SecB is a bacterial chaperone involved in protein export, and the version targeted here comes from Alphaproteobacteria.

Target sequence: MSDQMSNGAEQQQTSSLPMHVLAQYVKDFSFENPNAPQSLLPNQPQPQVNIGVDVQGQKVGDDIYELTLNLRCEARQGESVAFLVELAYGALFQFPGLPEEHHRPVLMIEGARMIFPFARAIISSATREGGFPPLMINPIDFAELYHRQSAEQAAPQQPPF

The starting design is a minibinder of 63 residues: MVFDDPNFTYTFGVAGFQVEVEARGNRYRIRTRPLSLNRRDVRLVVLLSRRDGRYVLPVEVIR

Backbone model:
Amino acid sequence: MSDQMSNGAEQQQTSSLPMHVLAQYVKDFSFENPNAPQSLLPNQPQPQVNIGVDVQGQKVGDDIYELTLNLRCEARQGESVAFLVELAYGALFQFPGLPEEHHRPVLMIEGARMIFPFARAIISSATREGGFPPLMINPIDFAELYHRQSAEQAAPQQPPF
Amino acid sequence: MVFDDPNFTYTFGVAGFQVEVEARGNRYRIRTRPLSLNRRDVRLVVLLSRRDGRYVLPVEVIR
Repeated sequence: MSDQMSNGAEQQQTSSLPMHVLAQYVKDFSFENPNAPQSLLPNQPQPQVNIGVDVQGQKVGDDIYELTLNLRCEARQGESVAFLVELAYGALFQFPGLPEEHHRPVLMIEGARMIFPFARAIISSATREGGFPPLMINPIDFAELYHRQSAEQAAPQQPPF
Repeated sequence: MVFDDPNFTYTFGVAGFQVEVEARGNRYRIRTRPLSLNRRDVRLVVLLSRRDGRYVLPVEVIR
């Protein structure tokens, strides 16, 4: 029996996505509590939060791509703004061995999935430090977002990469 | 680092990034950019905390 790759033992073949993260960083982040201290009083209604999401990808060097995950969170207590958080979270990627036609969908979908938990944690920490219960953004369907954005940008203009 | 004045701009370098922090009362903004594209496996987390009317700037670099 030549079970060298471990027929009886499951060989853990990690097909790593051909996606390397070179760096992650906060490109732009802002936090505002325009109605403090009233917004922080215990008798305020629970904030209702609206989340805006945008993902941008750009080639920034030889086989290096920057993904930017933009998150905008606006929380309201009735008609009053409790807080506004805006985050542009960036990451640099390479795709060794990946055919070029796959670079943009992998970047915009799998790249976004990879960095989203870190961006979510930053927003959670900032809202907690601002005196609110930590805001935890629900998971985002980045594949659906990519396809929707691509359909809206299907004007006769090629992506920058 | 601690800032007693809630109105400031502070710029510094860390781990191959340039970081700018701006605060105006109850709002703040942080901007960073990489100084090189050839860095390896670095995640820069810059947070600004507000404690007892002061801004505190811890910086976390994860390799």

The site centres on an exposed strand of SecB, from V21 to E32, and a neighbouring helix that carries target F118, I122, S125, A126 and E129. The binder pairs with that strand through backbone hydrogen bonds from its third strand, the following loop and the start of its fourth strand. Below, target residues are labelled as such, and all others belong to the binder.

All structures and effects on binding here are computed, not measured. Each design makes one or more replacements in the incumbent, the best design so far, and these carry forward only if it becomes the new incumbent.

Q: F17 rests against target Y25, and R27 against target E32. If the binder carried F17Y+R27V, would its binding get stronger?

A: No, it is predicted to weaken instead. The variant cannot be placed reliably on the target, so its contacts are unknown, and neither replacement can be singled out.

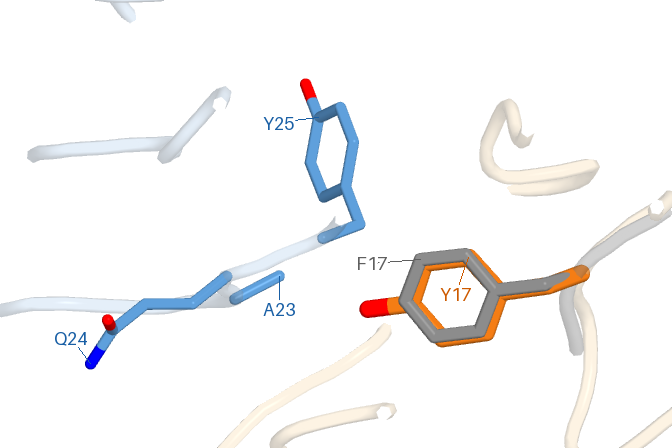
F17Y near target A23, Q24 and Y25, with the old side chain gray, the new one orange and target residues blue. These views use one predicted model apiece and draw its polar contacts as dashes; the description keeps to bonds found in a majority of the models.

Q: In the fourth strand, S49 lies against target E129, which R50 only grazes. Would S49P+R50A hurt the binder's grip?

A: Yes, modelled binding weakens, and no dependable bound arrangement emerges. Proline lacks a backbone NH and often distorts strands, a plausible cause, although R50A may also contribute.

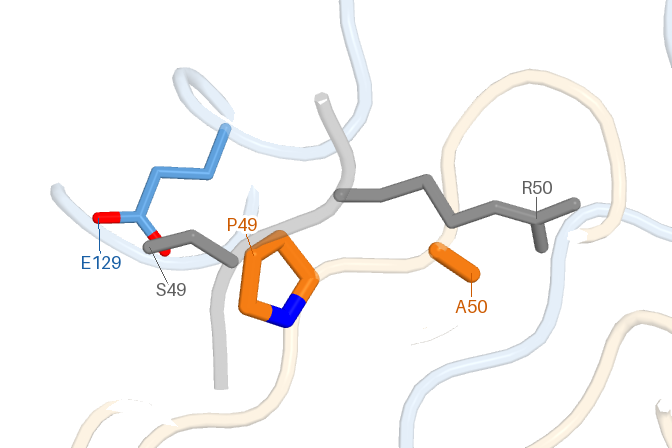
S49P+R50A beside target E129.

Q: The loop residue D41 shares a backbone hydrogen bond with target L22. Would D41G disrupt binding?

A: No, predicted binding looks undisturbed, though the variant's placement is too uncertain to say whether that bond survives. The starting design remains the incumbent.

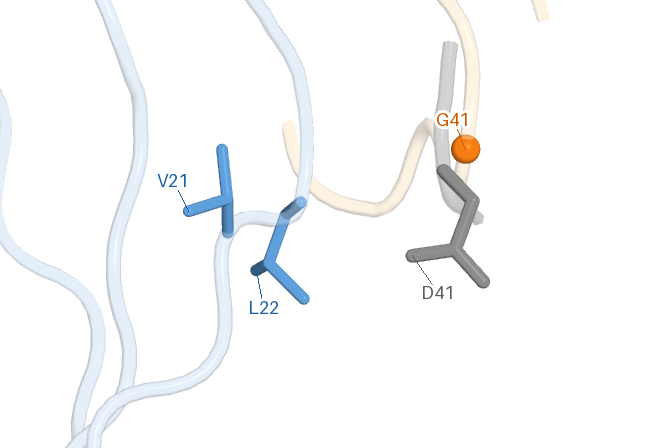
D41G beside target V21 and L22.

Q: P58, in the fifth strand, has no lasting contact with the target. What is the verdict on P58L: tighter, looser or the same?

A: Tighter, by prediction, and this design becomes the incumbent. L58 reaches target E129, and S49 gains a hydrogen bond to the same glutamate. Leucine may help by covering the glutamate's nonpolar stem, by allowing a more regular strand, or both.

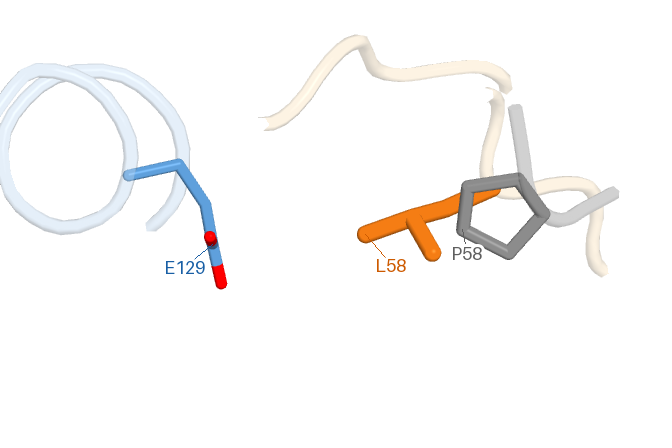
P58L beside target E129.

Q: With L58 in place, D41 still bonds to the backbone of target L22. Is the D41G variant predicted to be the better binder here?

A: No, it is predicted worse. G41 keeps the bond, but neighbouring R40 loses its own backbone bond to target L22. Glycine's flexibility may let the loop shift, at a cost that seems to depend on the rest of the sequence, since the same replacement is neutral in the starting design.

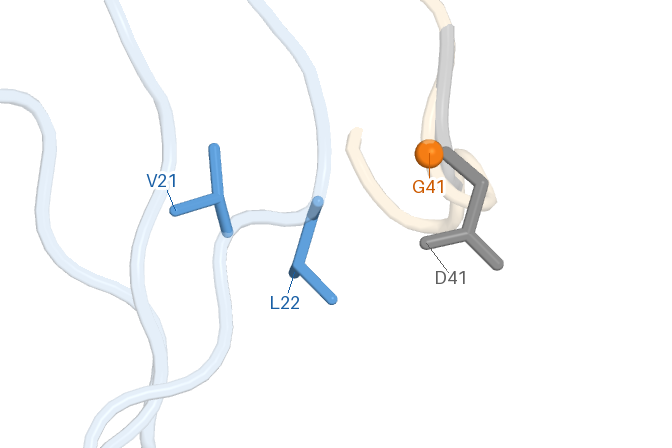
D41G with target V21 and L22 alongside.

Q: R39, in the same loop, only brushes target L22. Would R39L make binding stronger?

A: Yes, it is expected to, and R39L joins the incumbent. L39 settles against target A23. V42 also gains contact with that alanine and a backbone bond to target L22, while R40 loses its bond there. Leucine probably suits this nonpolar stretch better than charged arginine does.

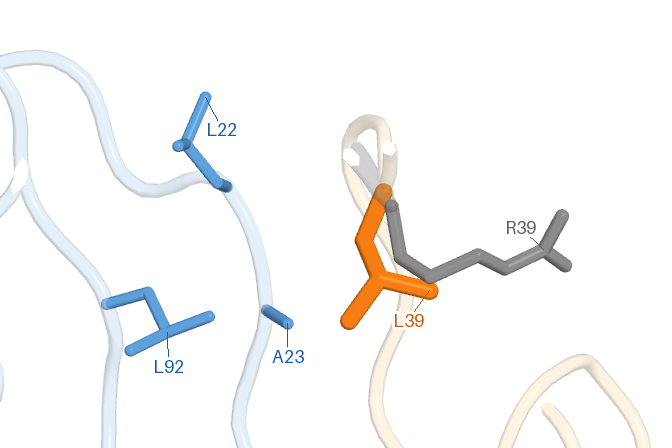
R39L near target L22, A23 and L92.

Q: R31 leans on target D28, while T32 forms backbone bonds with target V26 and K27. Its side chain also touches that valine and bonds to its backbone. Would R31K+T32Y hurt the grip?

A: Yes, predicted binding falls sharply, and the binder has no reliable placement. Bulky tyrosine probably cannot reproduce threonine's close hydrogen bond, but its effect is not separated from that of R31K.

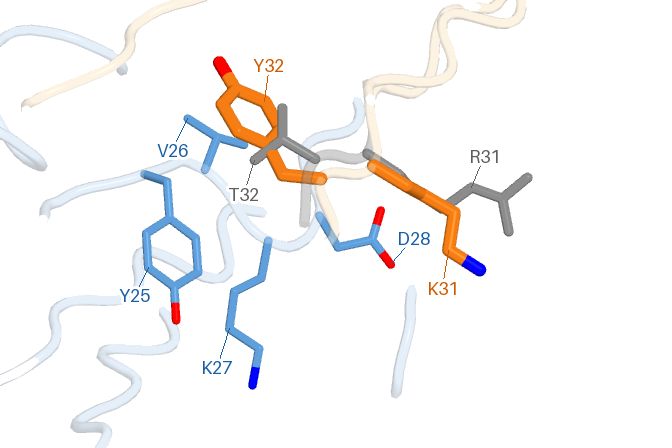
R31K+T32Y along target Y25, V26, K27 and D28.

Q: R43, at the start of the fourth strand, lies against target Q24 and F118. Would R43D disrupt binding?

A: Yes, severely, according to the prediction. D43 still touches target Q24 and bonds to its backbone, but no longer reaches target F118. V42 loses its contacts with target L22 and A23, and L47 leaves target A126. Aspartate seems too short to span strand and helix as arginine does, and it also reverses the charge.

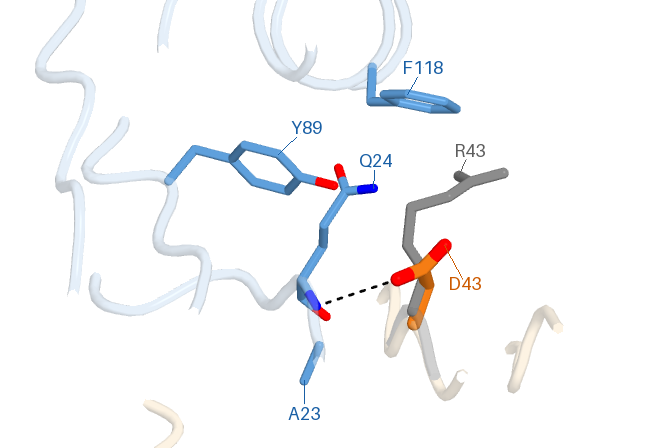
R43D among target A23, Q24, Y89 and F118.

Q: M1, at the binder's tip, makes no steady contact with SecB. Is binding with M1Q tighter, looser or the same?

A: Tighter, as computed, so M1Q carries forward. Q1 makes no steady contact either, and the interface does not explain the gain.

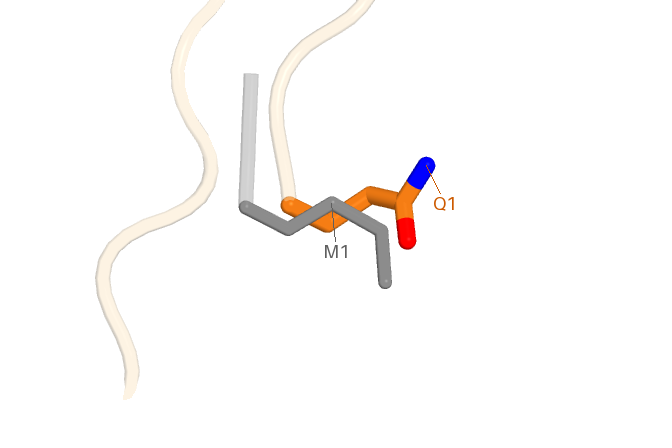
M1Q, with no target residue close enough to draw.

Q: R27, in the third strand, rests on target E32. Is the R27P variant predicted to be the better binder?

A: No, it is predicted worse. P27 still touches target E32, but N26 loses its backbone bond to target N33. Packing also disappears between T32 and target V26, and between L47 and target F29. Proline's rigid backbone may pull the paired strand out of alignment.

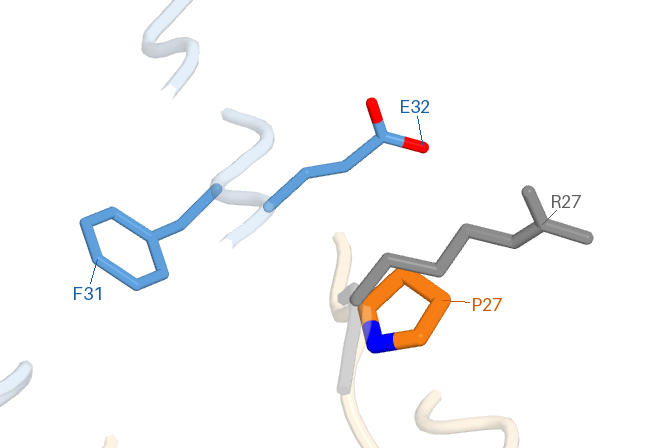
R27P beside target F31 and E32.

Q: Q18, in the second strand, has no lasting target contact, and R40 just skims target L22. Would Q18R+R40D strengthen binding?

A: Yes, modelled binding gets stronger, and both replacements enter the incumbent. R18 stays clear of the interface, D40 remains at its margin, and T32 loses its packing against target V26. These contacts neither account for the gain nor show which replacement supplies it.

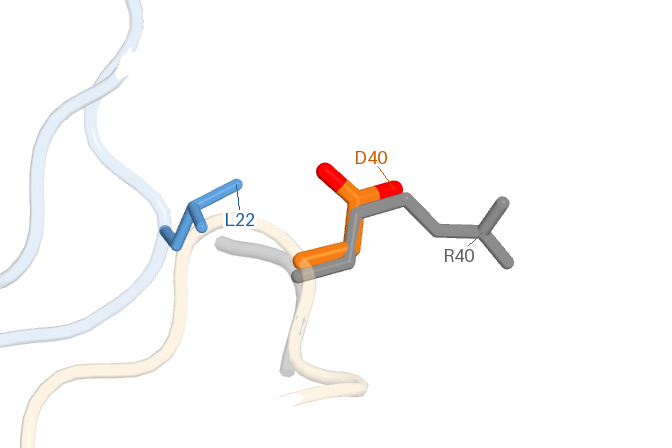
R40D beside target L22.

Q: L39 now nestles against target L22 and A23, and D41 bonds to the backbone of target L22. Would L39I+D41Y hurt the grip?

A: Yes, binding is expected to weaken. I39 keeps only target A23. Y41 touches target V21 and hydrogen-bonds to target Q24, but gives up the backbone bond, and V42 loses its hold on target L22 and A23. The new side-chain contacts apparently fail to repay the lost pairing.

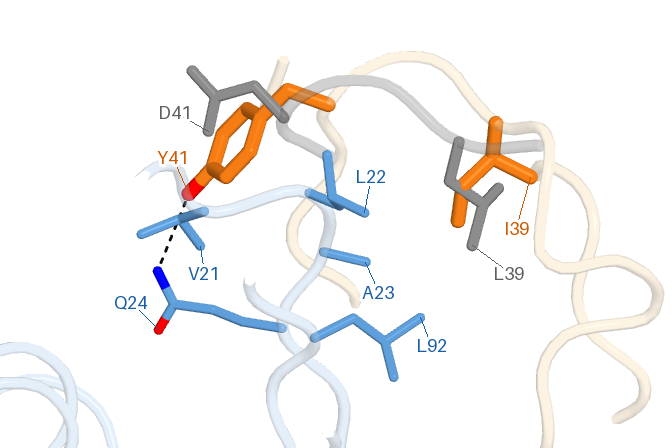
L39I+D41Y near target V21, L22, A23, Q24 and L92.

Q: P34, in the third strand, sits against target Y25, while D40 hardly meets target L22. Would P34L+D40I disrupt binding?

A: No, computed binding is about the same, and the incumbent stays. L34 contacts target L92 instead, and I40 remains peripheral. L44 picks up target Y25 and a backbone bond to target V26, while T32 loses its backbone bond to that valine. The gains and losses may roughly cancel.

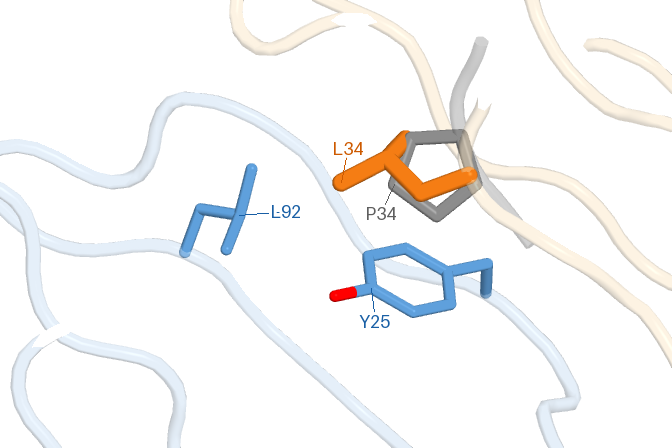
P34L near target Y25 and L92.

Q: L39 covers target L22 and A23. What is the verdict on L39P: tighter, looser or the same?

A: Much looser, by prediction. P39 touches target A23 and L92 but lets go of target L22. V42 loses target A23, although T32 regains its packing on target V26. Being nonpolar seems insufficient here: leucine's reach and freer backbone probably matter too.

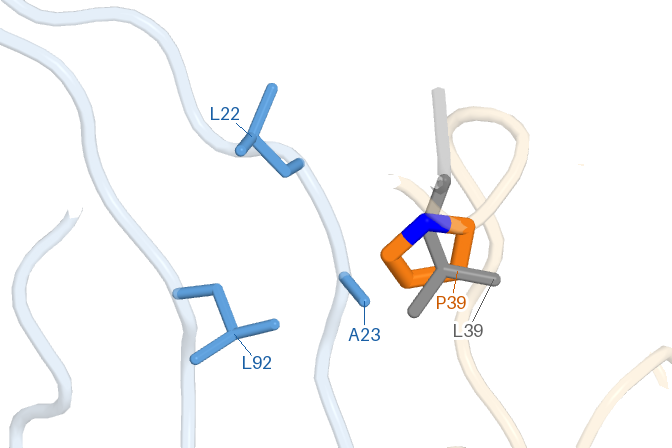
L39P near target L22, A23 and L92.

Q: L47, in the fourth strand, fits among target F29, S125 and A126. Is L47Y predicted to give the better binder?

A: No, a worse one is predicted. Y47 trades those partners for target E129, which loses both its backbone bond with R50 and its contact with L58. The ring is probably too large for the space between SecB's strand and helix.

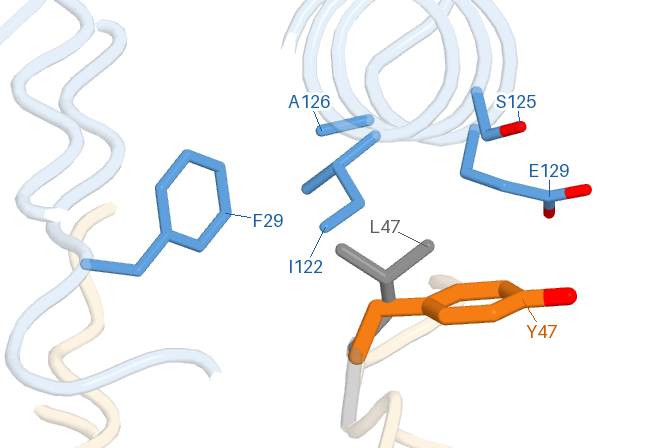
L47Y among target F29, I122, S125, A126 and E129.

Q: V42 makes backbone bonds with target L22 and Q24 and touches target A23. If the binder carried V42L, would binding get stronger?

A: No, it is predicted to weaken greatly. L42 retains only the bond to target Q24. Compact, beta-branched valine favors an extended backbone and may hold this loop in a shape that leucine cannot.

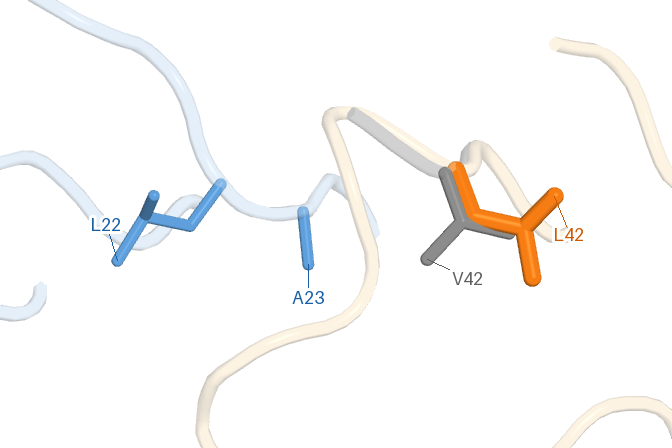
V42L beside target L22 and A23.

Q: R29 forms a salt bridge with target D28 and lies against target S30, while P34 meets target Y25. Would R29N+P34I hurt the grip?

A: Yes, modelled binding drops steeply, with no trustworthy bound structure. Neutral asparagine cannot keep the salt bridge. That loss is a reasonable suspect, since an earlier design tolerates leucine at position 34, but isoleucine could behave differently.

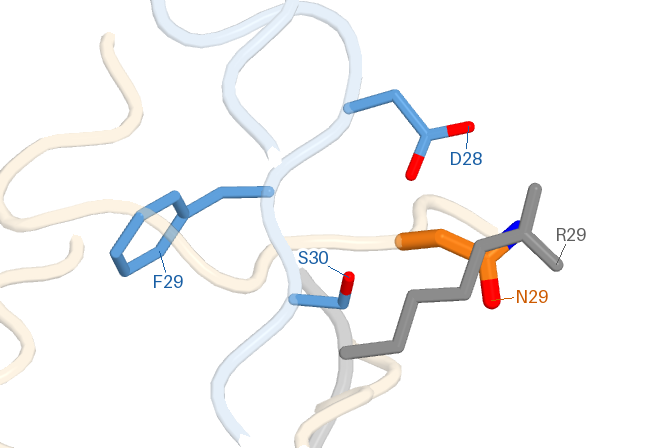
R29N near target D28, F29 and S30, with the variant laid onto the earlier design's pose.

Q: Neither N38 in the loop nor E60 in the fifth strand holds a steady target contact. Would N38K+E60D disrupt binding?

A: No, predicted binding looks undisturbed, and the incumbent is unchanged. K38 and D60 also stay off the target, which probably explains why little changes.

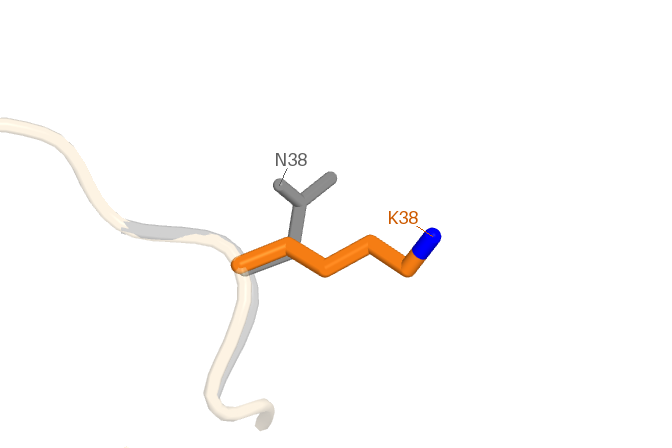
N38K, with no target residue near enough to show.

Q: D41 bonds to the backbone of target L22, and S49 both touches and hydrogen-bonds to target E129. Is binding with D41G+S49A tighter, looser or the same?

A: Tighter, as modelled, making this design the incumbent. G41 keeps its bond, and A49 touches target E129 without the hydrogen bond. The loop rearranges around target L22: N38 lies against it, and L39 and D40 gain backbone bonds to it, while V42 releases target L22 and A23. Glycine may permit this fit now that the loop carries L39 and D40. Alone in earlier designs, however, D41G is neutral or harmful, so the credit belongs to the pair.

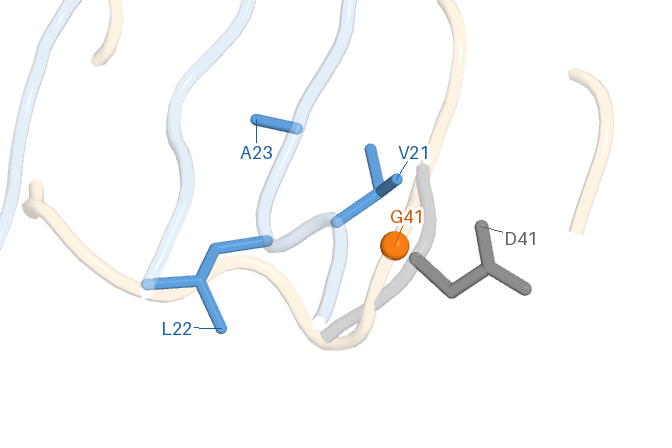
D41G near target V21, L22 and A23.

The best design overall carries M1Q+Q18R+R39L+R40D+D41G+S49A+P58L. It is predicted to bind far better than the start, and its interface is modelled with confidence.

Final sequence: QVFDDPNFTYTFGVAGFRVEVEARGNRYRIRTRPLSLNLDGVRLVVLLARRDGRYVLLVEVIR

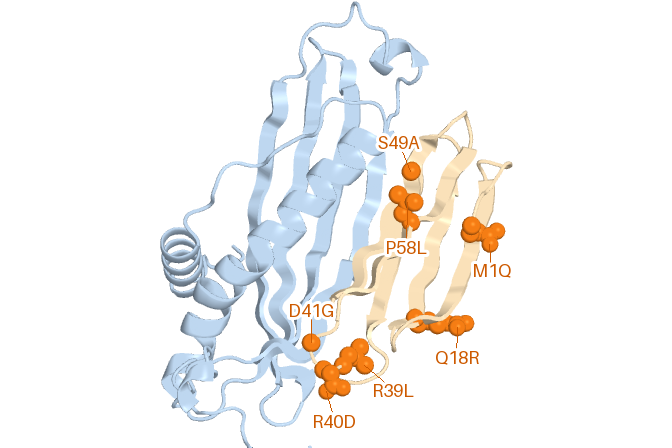
The final complex, with the target pale blue, the binder pale orange and side chains that differ from the start as orange spheres.

The predictions favor a binder that pairs its backbone along SecB from target L22 to N33. Binder N26, Y28, I30, T32, residues 39 to 42 and L44 supply that pairing. Side chains reinforce it: Y28 and I30 give nonpolar cover to target F29, F17 and P34 meet target Y25, and positively charged R29 complements target D28. Keeping R29 and the small, hydroxyl-bearing T32 looks prudent, though the evidence for each comes from paired replacements.

In the loop, the predictions favor leucine at 39 and valine at 42, while the value of glycine at 41 depends on its surroundings. Toward the helix, they favor a long arginine at 43 to reach target F118 and leucine at 47 against target A126. Target E129 is held by a small residue at 49, the backbone of R50 and a salt bridge from R51, and leucine is preferred to proline at nearby 58.

The predictions argue against proline at 27 or 39, and possibly at 49, against extra bulk at 42 or 47, and against a short acidic residue at 43. Even a replacement as mild as valine to leucine can be costly in the modelled complex when backbone pairing is lost with it.